The target is a WYL domain-containing protein from Paenibacillus: MQIQIGQRIEIVYQDRSGKITQRIIDVNGIRNGRIRATCLRNGAPRVFLYNNILAWQPVNKGGAIA

The starting antibody Fv, numbered sequentially along each chain, is: VH: QVQLVQSGAEVKKPGSSVKVSCKASGGTLSNLAVSWVRQAPGQGLEWMGWIFPLRGFANYAQKFQGRVIITADESSNTAYMELNSLKSEDTAVYYCAKTLGRTRKDKSGGFVFALGIWGQGTMVTVSS VL: DIVLTQTPLSLPVSLGDQASISCRSSQSLLNEYGVNRFHWYLQKPGQSPKLLIYKASYRYSGVPDRFSGSGSGTDFTLKISRVEAEDLGVYFCSQSDLSYPITFGAGTKLELK

A model of the two together, with the target as the first chain:
């Protein structure tokens, strides 16, 4: 039940403003409570704080990307 | 196969509080959100709030903000809903429900957020 | 809050009839990933609600194939091809979005004529 580098996951994330969003990301790196990822929506790199992930689950890489 | 078992029926006086428990078996609460939904006699369904047990983060419908406290205890695998300052219009069946987790049936993947597993309900009667 | 309007509120049927229930949302439920965050529940008399259809069109585990869901965005339909006695009860539509509270339609009571 741990996030792994190379996974595609969906996260429920609370950002700095307190807004809760849902995102699908490809995990590129994990260090010091930070997850370096690519957002599938726009292909952009993002850094997510592990402690701000409220929930997550694996996503099939062959699945639909909305 | 997760099952949710709730605490028993309660009769309360106006102005008091009630705390309903929702214990999971056959799985953990912590992988997704748990919602509380109530249904007054003869009425529809009203969402009260949810908790993401992983971080203990709860969010409430505006109507209940300030009167409801939703918590989760990972060690006992139990979620709780406490409703304060009870009024007669709070008479209802209170349900806990768990968001569907992983689903591999549909090719879209991702969180479903549907309420896939429901407790049996807890009747709370508020009368003088 | 997202308002869901169900029609009809009462649907009298004979066993074996086809039934159709509509739900309209005050705003689109289609997210940026092309997923409708819209679901159908059945509450049989004296029971908790049970999930029937999720993401507008996917049948939940154990739901017979006589139930089908369709629609996208703001307009959704639940159809029962041949109503059986076990299908009687109240049907609720629902939406679930992280940015909005979960809301339900008022319900459609499926009952015998």
């Amino acid at each position: 039940m741990q996030i792994q580098i190379g996974q595609r996951i969906e996260i429920v994330y609370q950002d700095r403003s307190g807004k809760i969003t849902q995102r699908i990301i490809d995990v590129n790196g994990i260090r010091n409570g930070r997850i370096r990822a690519t957002c599938l929506r726009n292909g952009a790199p993002r850094v997510f704080l592990y402690n701000n992930i409220l929930a997550w689950q694996p996503v099939n890489k062959g699945g639909a990307i909305a | 196969q997760v099952q949710l078992v709730q605490s028993g029926a309660e009769v309360k006086k106006p102005g008091s509080s009630v705390k309903v428990s929702c214990k999971a078996s056959g799985g953990t609460l912590s992988n997704l959100a748990v919602s509380w939904v109530r249904q007054a006699p003869g009425q529809g369904l009203e969402w009260m709030g949810w908790i993401f047990p992983l971080r203990g983060f709860a969010n409430y419908a505006q109507k209940f903000q300030g009167r409801v406290i939703i918590t989760a205890d990972e060690s006992s695998n139990t979620a709780y809903m406490e409703l304060n300052s009870l009024k007669s219009e709070d008479t209802a069946v209170y349900y806990c429900a768990k968001t569907l987790g992983r689903t591999r049936k549909d090719k879209s993947g991702g969180f479903v957020f549907a309420l896939g597993i429901w407790g049996q309900g807890t009747m709370v009667t508020v009368s003088s | 809050d997202i308002v869901l309007t169900q029609t009809p509120l009462s649907l009298p049927v004979s066993l074996g009839d086809q039934a159709s229930i509509s739900c309209r949302s005050s705003q689109s439920l289609l997210n940026e990933y092309g997923v409708n965050r819209f679901h159908w529940y059945l509450q049989k008399p004296g029971q908790s609600p049970k999930l029937l259809i999720y993401k507008a069109s996917y049948r939940y585990s154990g739901v017979p194939d006589r139930f089908s869901g369709s629609g996208s965005g703001t307009d959704f339909t639940l159809k029962i091809s041949r109503v059986e006695a076990e299908d009687l009860g109240v049907y609720f539509c629902s939406q679930s979005d992280l940015s909005y509270p979960i809301t339900f339609g008022a319900g459609t009571k499926l009952e015998l004529k």

All structures and binding changes here are computed predictions, and none has been checked by experiment.

The first candidate changes heavy serine 108 to arginine and light tyrosine 60 to alanine. The serine only grazes target Ala64, and the tyrosine has no lasting contact. The pair is predicted to be tolerated, with no real gain. Neither new residue settles against the target, which probably explains the indifference. The starting design remains the parent sequence, the one on which further swaps are made.

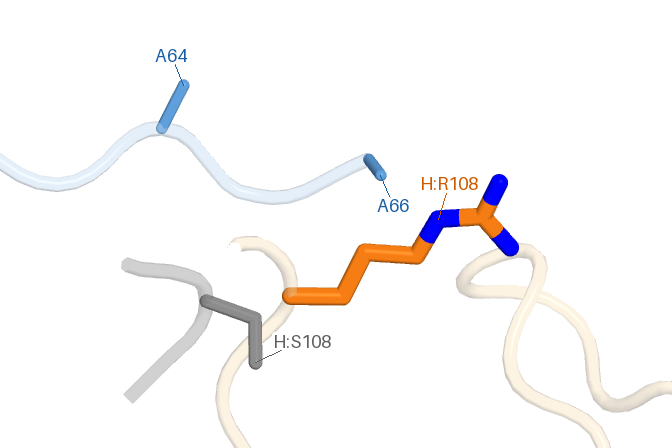
Heavy serine 108 to arginine near target Ala64 and Ala66, with the old side chain gray, the new one orange and the target blue. In every panel, a dashed line is a polar contact in that particular model; the discussion ignores those that don't recur across predictions.

Next, heavy arginine 55 goes to lysine, and heavy phenylalanines 57 and 111 both go to tyrosine. Arg55 hydrogen-bonds to the target backbone at Tyr50, Asn51 and Ile53. Phe57 rests on target Gln14, Ile20 and Leu54, while Phe111 spans target Glu10 to Val12 and Ala55 to Gln57. Predicted affinity is about the same, so the parent sequence stays. Both tyrosines add hydrogen bonds, but lysine drops the one to target Asn51, and these effects may cancel.

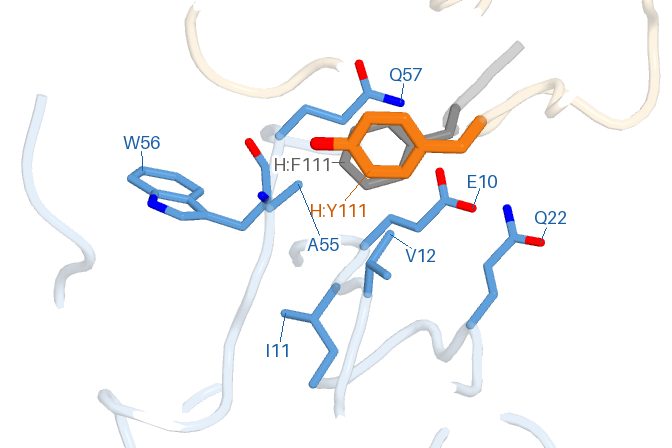
Heavy phenylalanine 111 to tyrosine among target Glu10, Val12, Gln22 and Trp56.

Heavy leucine 54 to glutamate is paired with light tyrosine 33 to histidine. The leucine lies against the target's own Leu54, and the tyrosine touches target Ile24 and bonds to its backbone. This candidate underperforms in silico and is dropped. Glutamate loses the leucine contact, histidine loses the backbone bond, and heavy Arg55 loses its bond to target Asn51. A charge probably suits that greasy spot poorly, though either swap could be responsible.

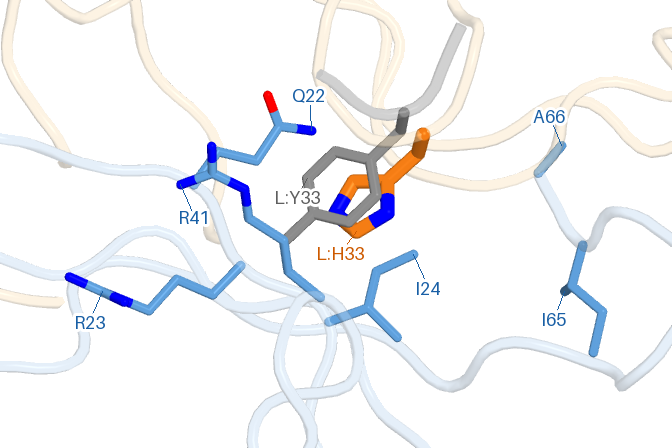
Light tyrosine 33 to histidine beside target Gln22, Arg23 and Ile24.

Another candidate takes heavy phenylalanine 57 to threonine and light arginine 37 to glutamine. The ring covers target Gln14, Ile20 and Leu54, and the arginine hydrogen-bonds to target Gln22. The modelled interaction gets stronger, and both swaps enter the parent sequence. Thr57 reaches only target Leu54 and Gln37 holds on to nothing, so the contacts do not explain the gain.

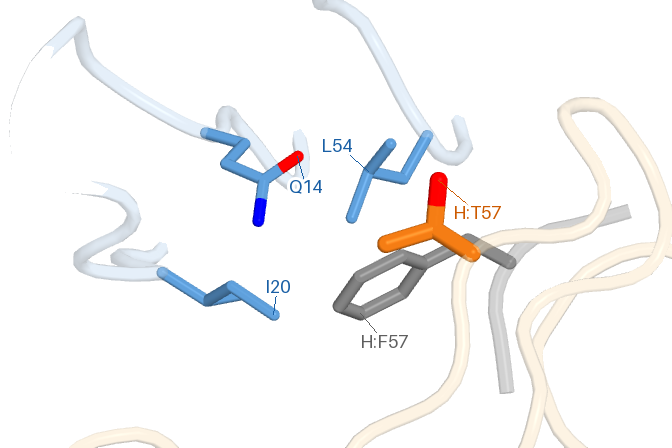
Heavy phenylalanine 57 to threonine with target Gln14, Ile20 and Leu54.

In the third heavy-chain binding loop, glycine 110 becomes valine and phenylalanine 111 becomes histidine. The glycine skims target Glu10 and Gln57, while the phenylalanine lies across the target strands carrying Val12 and Trp56. Predicted affinity is lower, and neither swap is kept. Valine makes only glancing contact, and histidine no longer reaches target Ile11, Ala55 or Trp56. A smaller, more polar ring plausibly covers this patch less well.

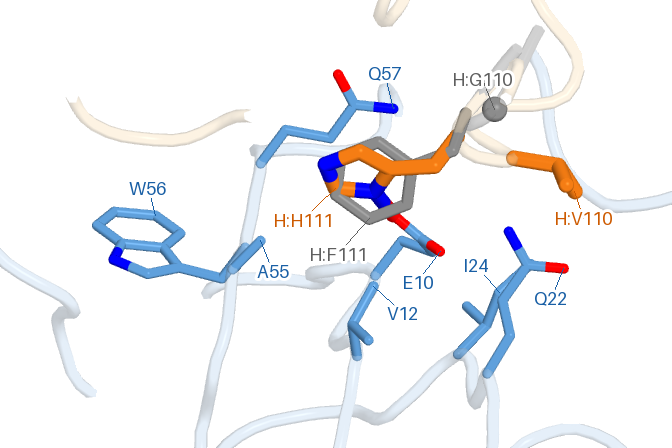
Heavy phenylalanine 111 to histidine and glycine 110 to valine near target Glu10, Val12, Ile24 and Gln57.

Heavy leucine 54 to methionine comes with light tyrosine 33 to glutamine. The leucine touches target Leu54, and in this parent the tyrosine lies along target Gln22, Arg23, Ile24 and Ile65. The candidate is level by the score and is not adopted. Methionine spreads over target Ile53 to Trp56, whereas glutamine hardly engages, so a gain at one site may hide a loss at the other.

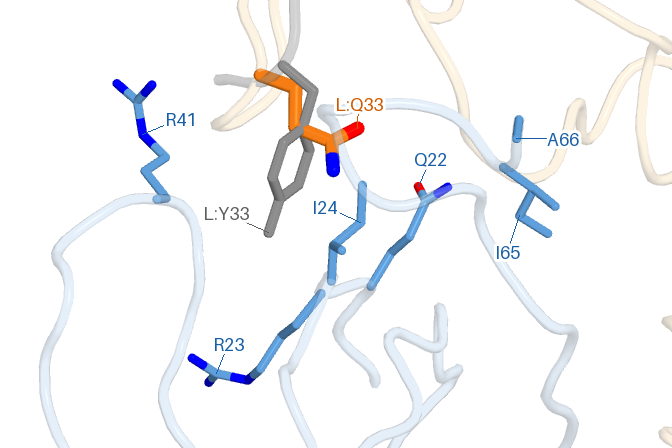
Light tyrosine 33 to glutamine near target Gln22, Ile24 and Arg41.

Three heavy swaps arrive together: phenylalanine 52 to glutamate, leucine 54 to glutamine and threonine 57 to valine. All three old residues lean on target Leu54, and Phe52 also meets target Val12. The result is far inferior by the score and is discarded. The model cannot place this antibody reliably, so there are no new contacts to read. Putting charged and polar groups around a hydrophobic target residue is a likely cause.

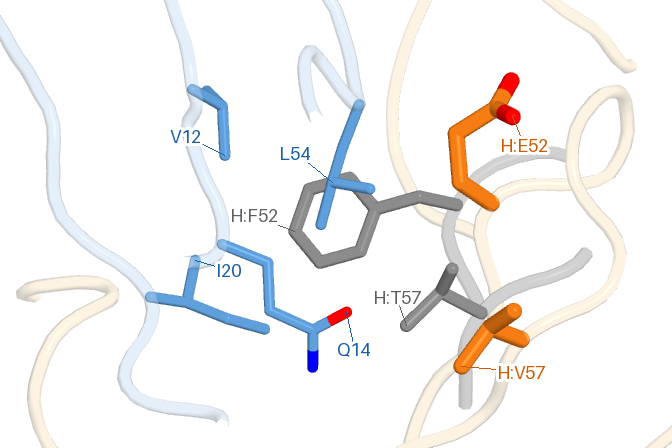
Heavy threonine 57 to valine and phenylalanine 52 to glutamate, overlaid on the parent's pose, with target Val12, Gln14, Ile20 and Leu54.

The next candidate changes heavy serine 30 to glycine, heavy serine 108 to tyrosine and light tyrosine 33 to phenylalanine. Ser30 makes no stable contact, Ser108 brushes target Ala64 and Ile65, and Tyr33 bonds to the backbone of target Ile24. The modelled interaction is essentially unchanged, and the parent sequence stands. Phe33 lacks that bond but still rests on target Gln22 and Ile24, while light Glu32 gains a salt bridge to target Arg41. The hydroxyl appears dispensable.

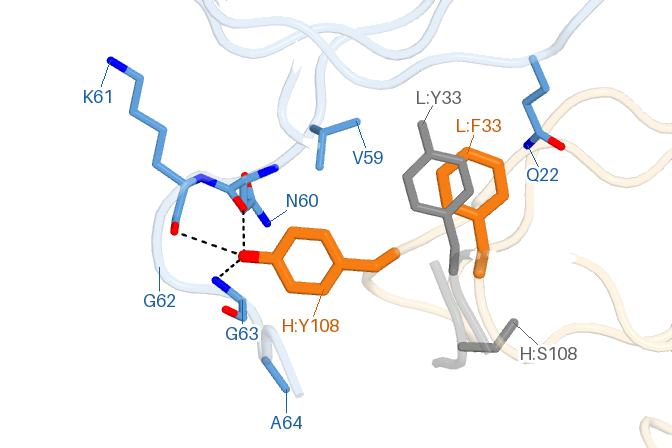
Light tyrosine 33 to phenylalanine and heavy serine 108 to tyrosine, with target Gln22 and Val59 to Ala64.

Light tyrosine 33 to phenylalanine returns, now with heavy lysine 107 to valine and light glutamine 37 to glutamate. The tyrosine sits along target Gln22 to Ile24, the lysine grazes target Ala64, and the glutamine has no regular partner. This combination outperforms in silico and becomes the parent sequence. Phe33 and the light Glu32 salt bridge behave as before, Val107 stays off the target, and Glu37 just reaches target Gln22. Since Phe33 also appeared in a neutral candidate, the other swaps may matter, but their contacts do not show how.

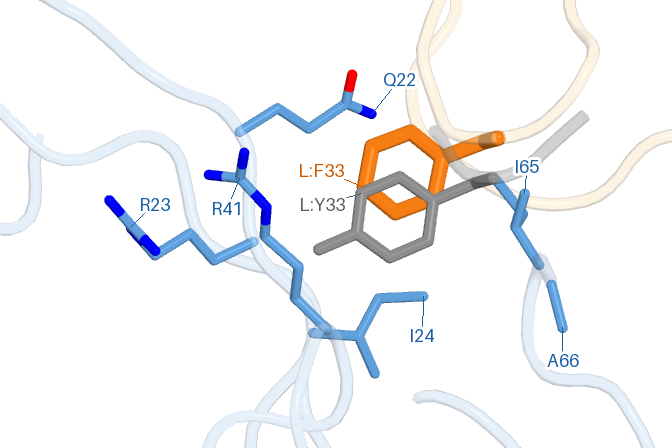
Light tyrosine 33 to phenylalanine beside target Gln22, Arg23, Ile24 and Arg41.

Now heavy glycine 110 goes to leucine, heavy phenylalanine 113 to tyrosine and light asparagine 31 to aspartate. Gly110 skims target Glu10 and Gln57, Phe113 sits on target Val12, and Asn31 brushes target Gln22. Predicted affinity hardly moves, and the swaps are left behind. Leucine fits against target Glu10, Ile24 and Val59, and tyrosine hydrogen-bonds to Glu10. Heavy Phe111 loses touch with target Ile11, which might offset those additions.

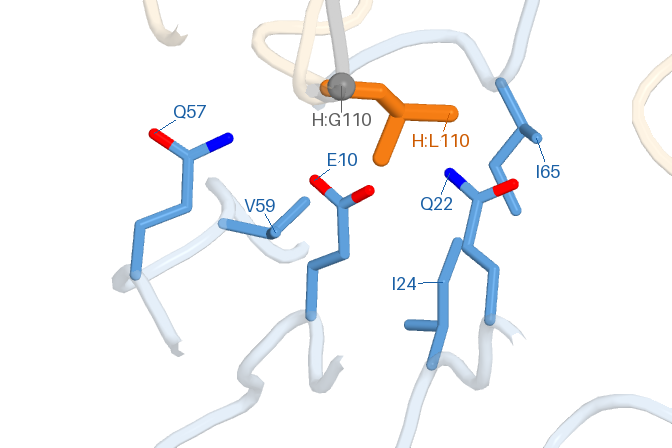
Heavy glycine 110 to leucine among target Glu10, Ile24 and Val59.

Heavy proline 53 to leucine and heavy alanine 58 to proline accompany a reversal, heavy valine 107 to lysine. None of the outgoing residues holds a contact with the target. The set is predicted to be advantageous and is carried forward. Leu53 and Pro58 also stay off the target, but nearby heavy Arg55 gains a hydrogen bond to target Asn51, and heavy Asn59 meets target Ile20. Moving a proline may reshape the loop, though no single swap can take the credit.

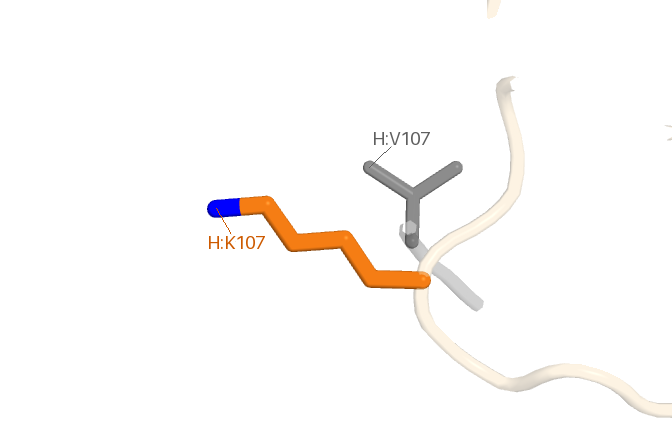
Heavy valine 107 to lysine, with no target residue near enough to draw.

Heavy arginine 102 to glycine is tried with heavy glycine 110 to aspartate. The arginine lies against target Gln57, and the glycine sits lightly by target Glu10 and Gln57. The modelled interaction gets weaker, so the parent sequence is retained. Gly102 gives up most of the Gln57 contact, and Asp110 puts a negative charge beside target Glu10. Both lost packing and repulsion are plausible costs.

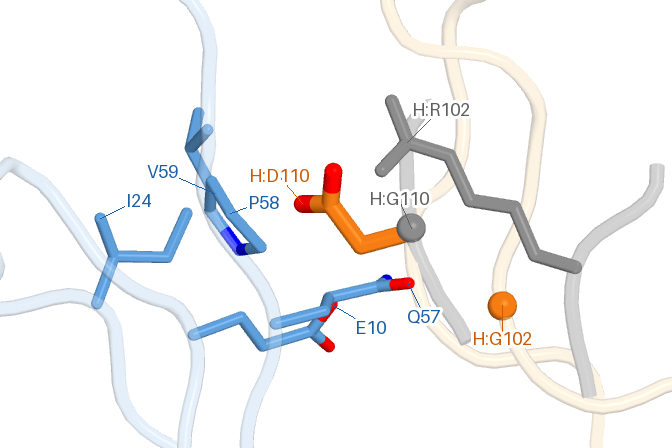
Heavy glycine 110 to aspartate and arginine 102 to glycine near target Glu10 and Gln57.

The following candidate changes heavy phenylalanine 111 to isoleucine and light phenylalanine 33 to threonine. The heavy ring covers target Glu10, Val12 and Ala55 to Gln57, and the light ring covers target Gln22 to Ile24 and Ile65. Predicted affinity is much lower, and the pair is rejected. Isoleucine retains only target Glu10 and Gln57, and threonine only target Ile24. Short, branched side chains apparently cannot replace the broad faces of these rings.

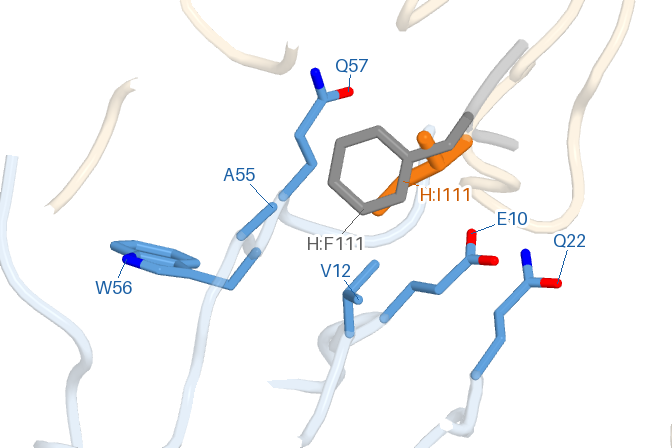
Heavy phenylalanine 111 to isoleucine with target Glu10, Val12, Trp56 and Gln57.

Next come heavy arginine 102 to glutamate, heavy phenylalanine 111 to histidine and light phenylalanine 33 to isoleucine. The arginine rests on target Gln57, and the rings cover the patches around target Val12 and Ile24. The candidate underperforms badly in silico and is set aside. Glu102 still meets target Gln57, but His111 loses target Val12 and Ile33 keeps only target Ile24. Reduced hydrophobic coverage again seems likely, and the charge reversal may contribute.

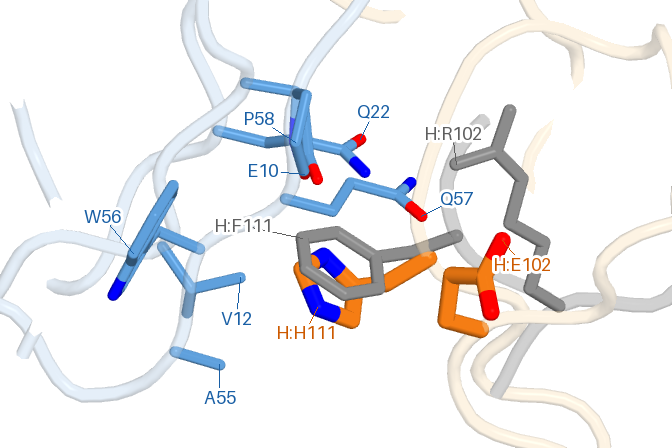
Heavy phenylalanine 111 to histidine and arginine 102 to glutamate near target Glu10, Val12 and Gln57.

Heavy arginine 55 to tyrosine is combined with heavy glycine 110 to threonine and light glycine 34 to valine. The arginine bonds to the target backbone at Tyr50, Asn51 and Ile53, while the glycines make little or no contact. These swaps are predicted to be damaging and are not kept. The antibody shifts position, with Tyr55 on target Leu54 and Val34 on target Arg41, and heavy Leu54 and Thr57 lose their hold. New hydrogen bonds from heavy Lys107 seemingly cannot make up for the arginine's.

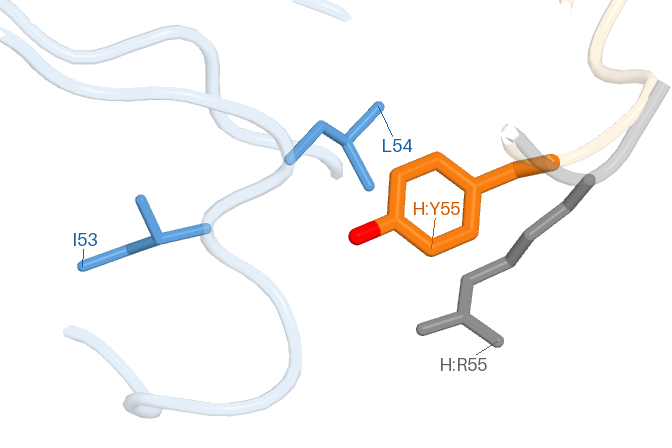
Heavy arginine 55 to tyrosine near target Ile53 and Leu54, with the parent overlaid on the new pose.

Two neighbors change next, heavy glycine 109 to serine and heavy glycine 110 to leucine. Both glycines only skim target Glu10 and Gln57. The candidate is superior by the score and becomes the parent sequence. The backbone of Ser109 hydrogen-bonds to target Gln57, and Leu110 nestles against target Glu10 and Ile24. Leucine here brought no net gain with different companions, so its value may depend on the surrounding loop.

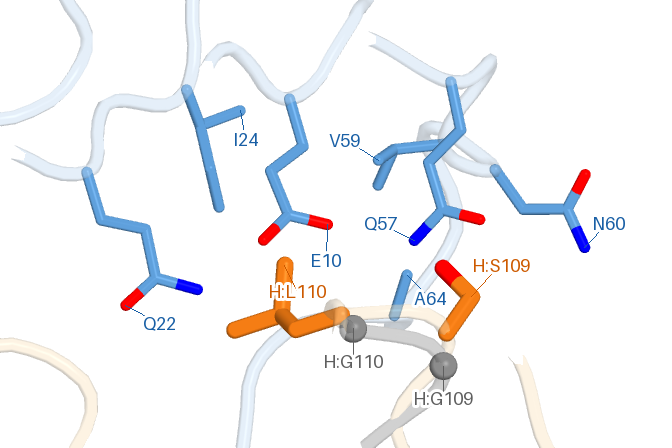
Heavy glycine 110 to leucine and glycine 109 to serine with target Glu10, Ile24 and Gln57.

Heavy serine 108 to tyrosine is then paired with heavy leucine 110 to glycine. The serine grazes target Ala64 and Ala66, and the leucine contacts target Glu10 and Ile24. Predicted affinity is lower, leaving the parent sequence in place. The leucine's packing vanishes, and heavy Ser109 trades its bond to target Gln57 for bonds to Glu10 and Gln22. Tyr108 was tolerated in an earlier combination, which makes the missing leucine the likelier cause.

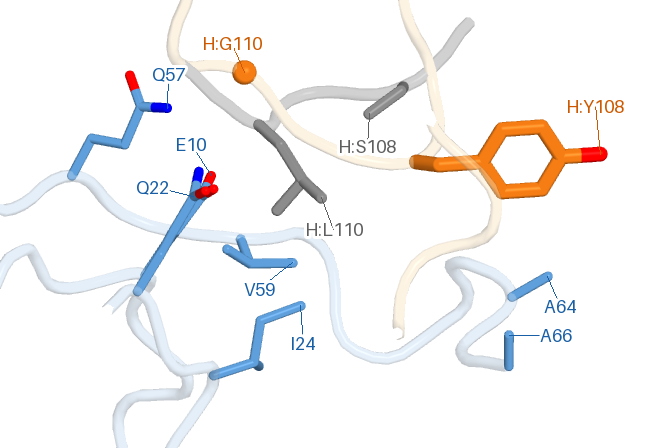
Heavy leucine 110 to glycine and serine 108 to tyrosine near target Glu10, Gln22, Ile24 and Gln57.

Heavy arginine 55 to asparagine comes with light glycine 34 to isoleucine. The arginine hydrogen-bonds to target Tyr50, Asn51 and Ile53, and the glycine has no settled contact. The candidate is inferior by the score and is dropped. Asparagine seems too short to keep the arginine's bonds. Ile34 lands on target Gln22 while light Phe33 loses Gln22 and Ile24, suggesting that it crowds its neighbor.

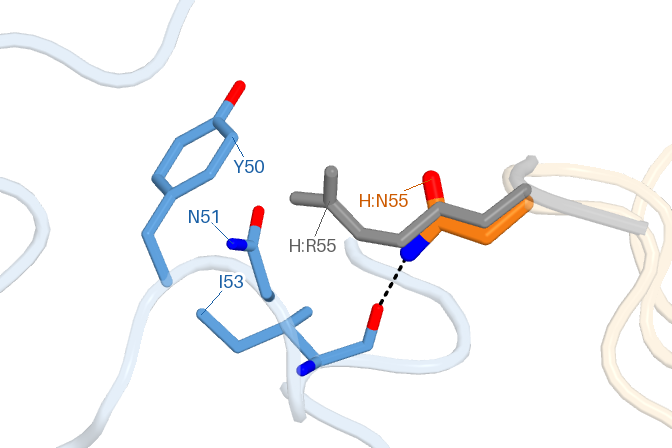
Heavy arginine 55 to asparagine beside target Tyr50, Asn51 and Ile53.

The best design overall is the candidate that introduced heavy Ser109 and Leu110. It also carries heavy Leu53, Thr57 and Pro58, plus light Phe33 and Glu37. It far outperforms the start in silico, and its interface is modelled with confidence.

Its sequence is: VH: QVQLVQSGAEVKKPGSSVKVSCKASGGTLSNLAVSWVRQAPGQGLEWMGWIFLLRGTPNYAQKFQGRVIITADESSNTAYMELNSLKSEDTAVYYCAKTLGRTRKDKSSLFVFALGIWGQGTMVTVSS VL: DIVLTQTPLSLPVSLGDQASISCRSSQSLLNEFGVNEFHWYLQKPGQSPKLLIYKASYRYSGVPDRFSGSGSGTDFTLKISRVEAEDLGVYFCSQSDLSYPITFGAGTKLELK

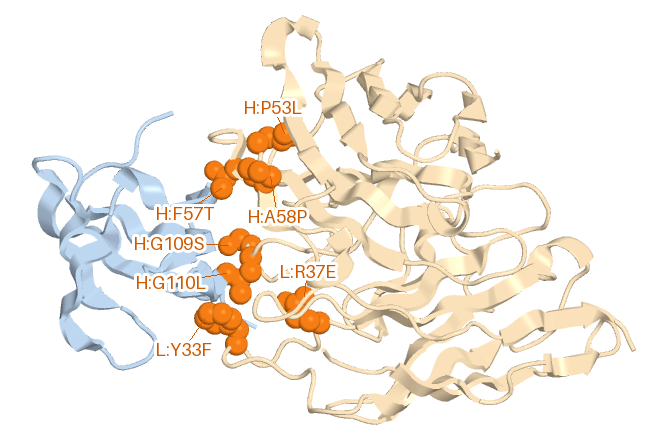
The whole final complex, with the target pale blue, the antibody pale orange and side chains that differ from the start as orange spheres.

The predictions favor a binder that covers this target's exposed strands with nonpolar side chains. Heavy 111 wants phenylalanine or tyrosine across target Val12 and Ala55 to Gln57, and light 33 does best with the same rings along target Gln22 to Ile24. Heavy Phe52 and a leucine or methionine at heavy 54 suit the patch around target Leu54, while a small threonine suffices at heavy 57. Leucine at heavy 110, alongside Ser109, extends the coverage to target Ile24.

At the polar edge, the models prefer a long, positive hydrogen-bond donor at heavy 55, arginine or perhaps lysine, to reach the target backbone at Tyr50 and Ile53. The best design also keeps heavy Arg102 on target Gln57 and light Glu32 paired with target Arg41. Because the swaps came in groups, these preferences are inferences, but the predictions argue against acidic residues at heavy 52, 54 or 110, asparagine or tyrosine at heavy 55, bulk at light 34, and especially giving up the large rings at heavy 111 and light 33 together.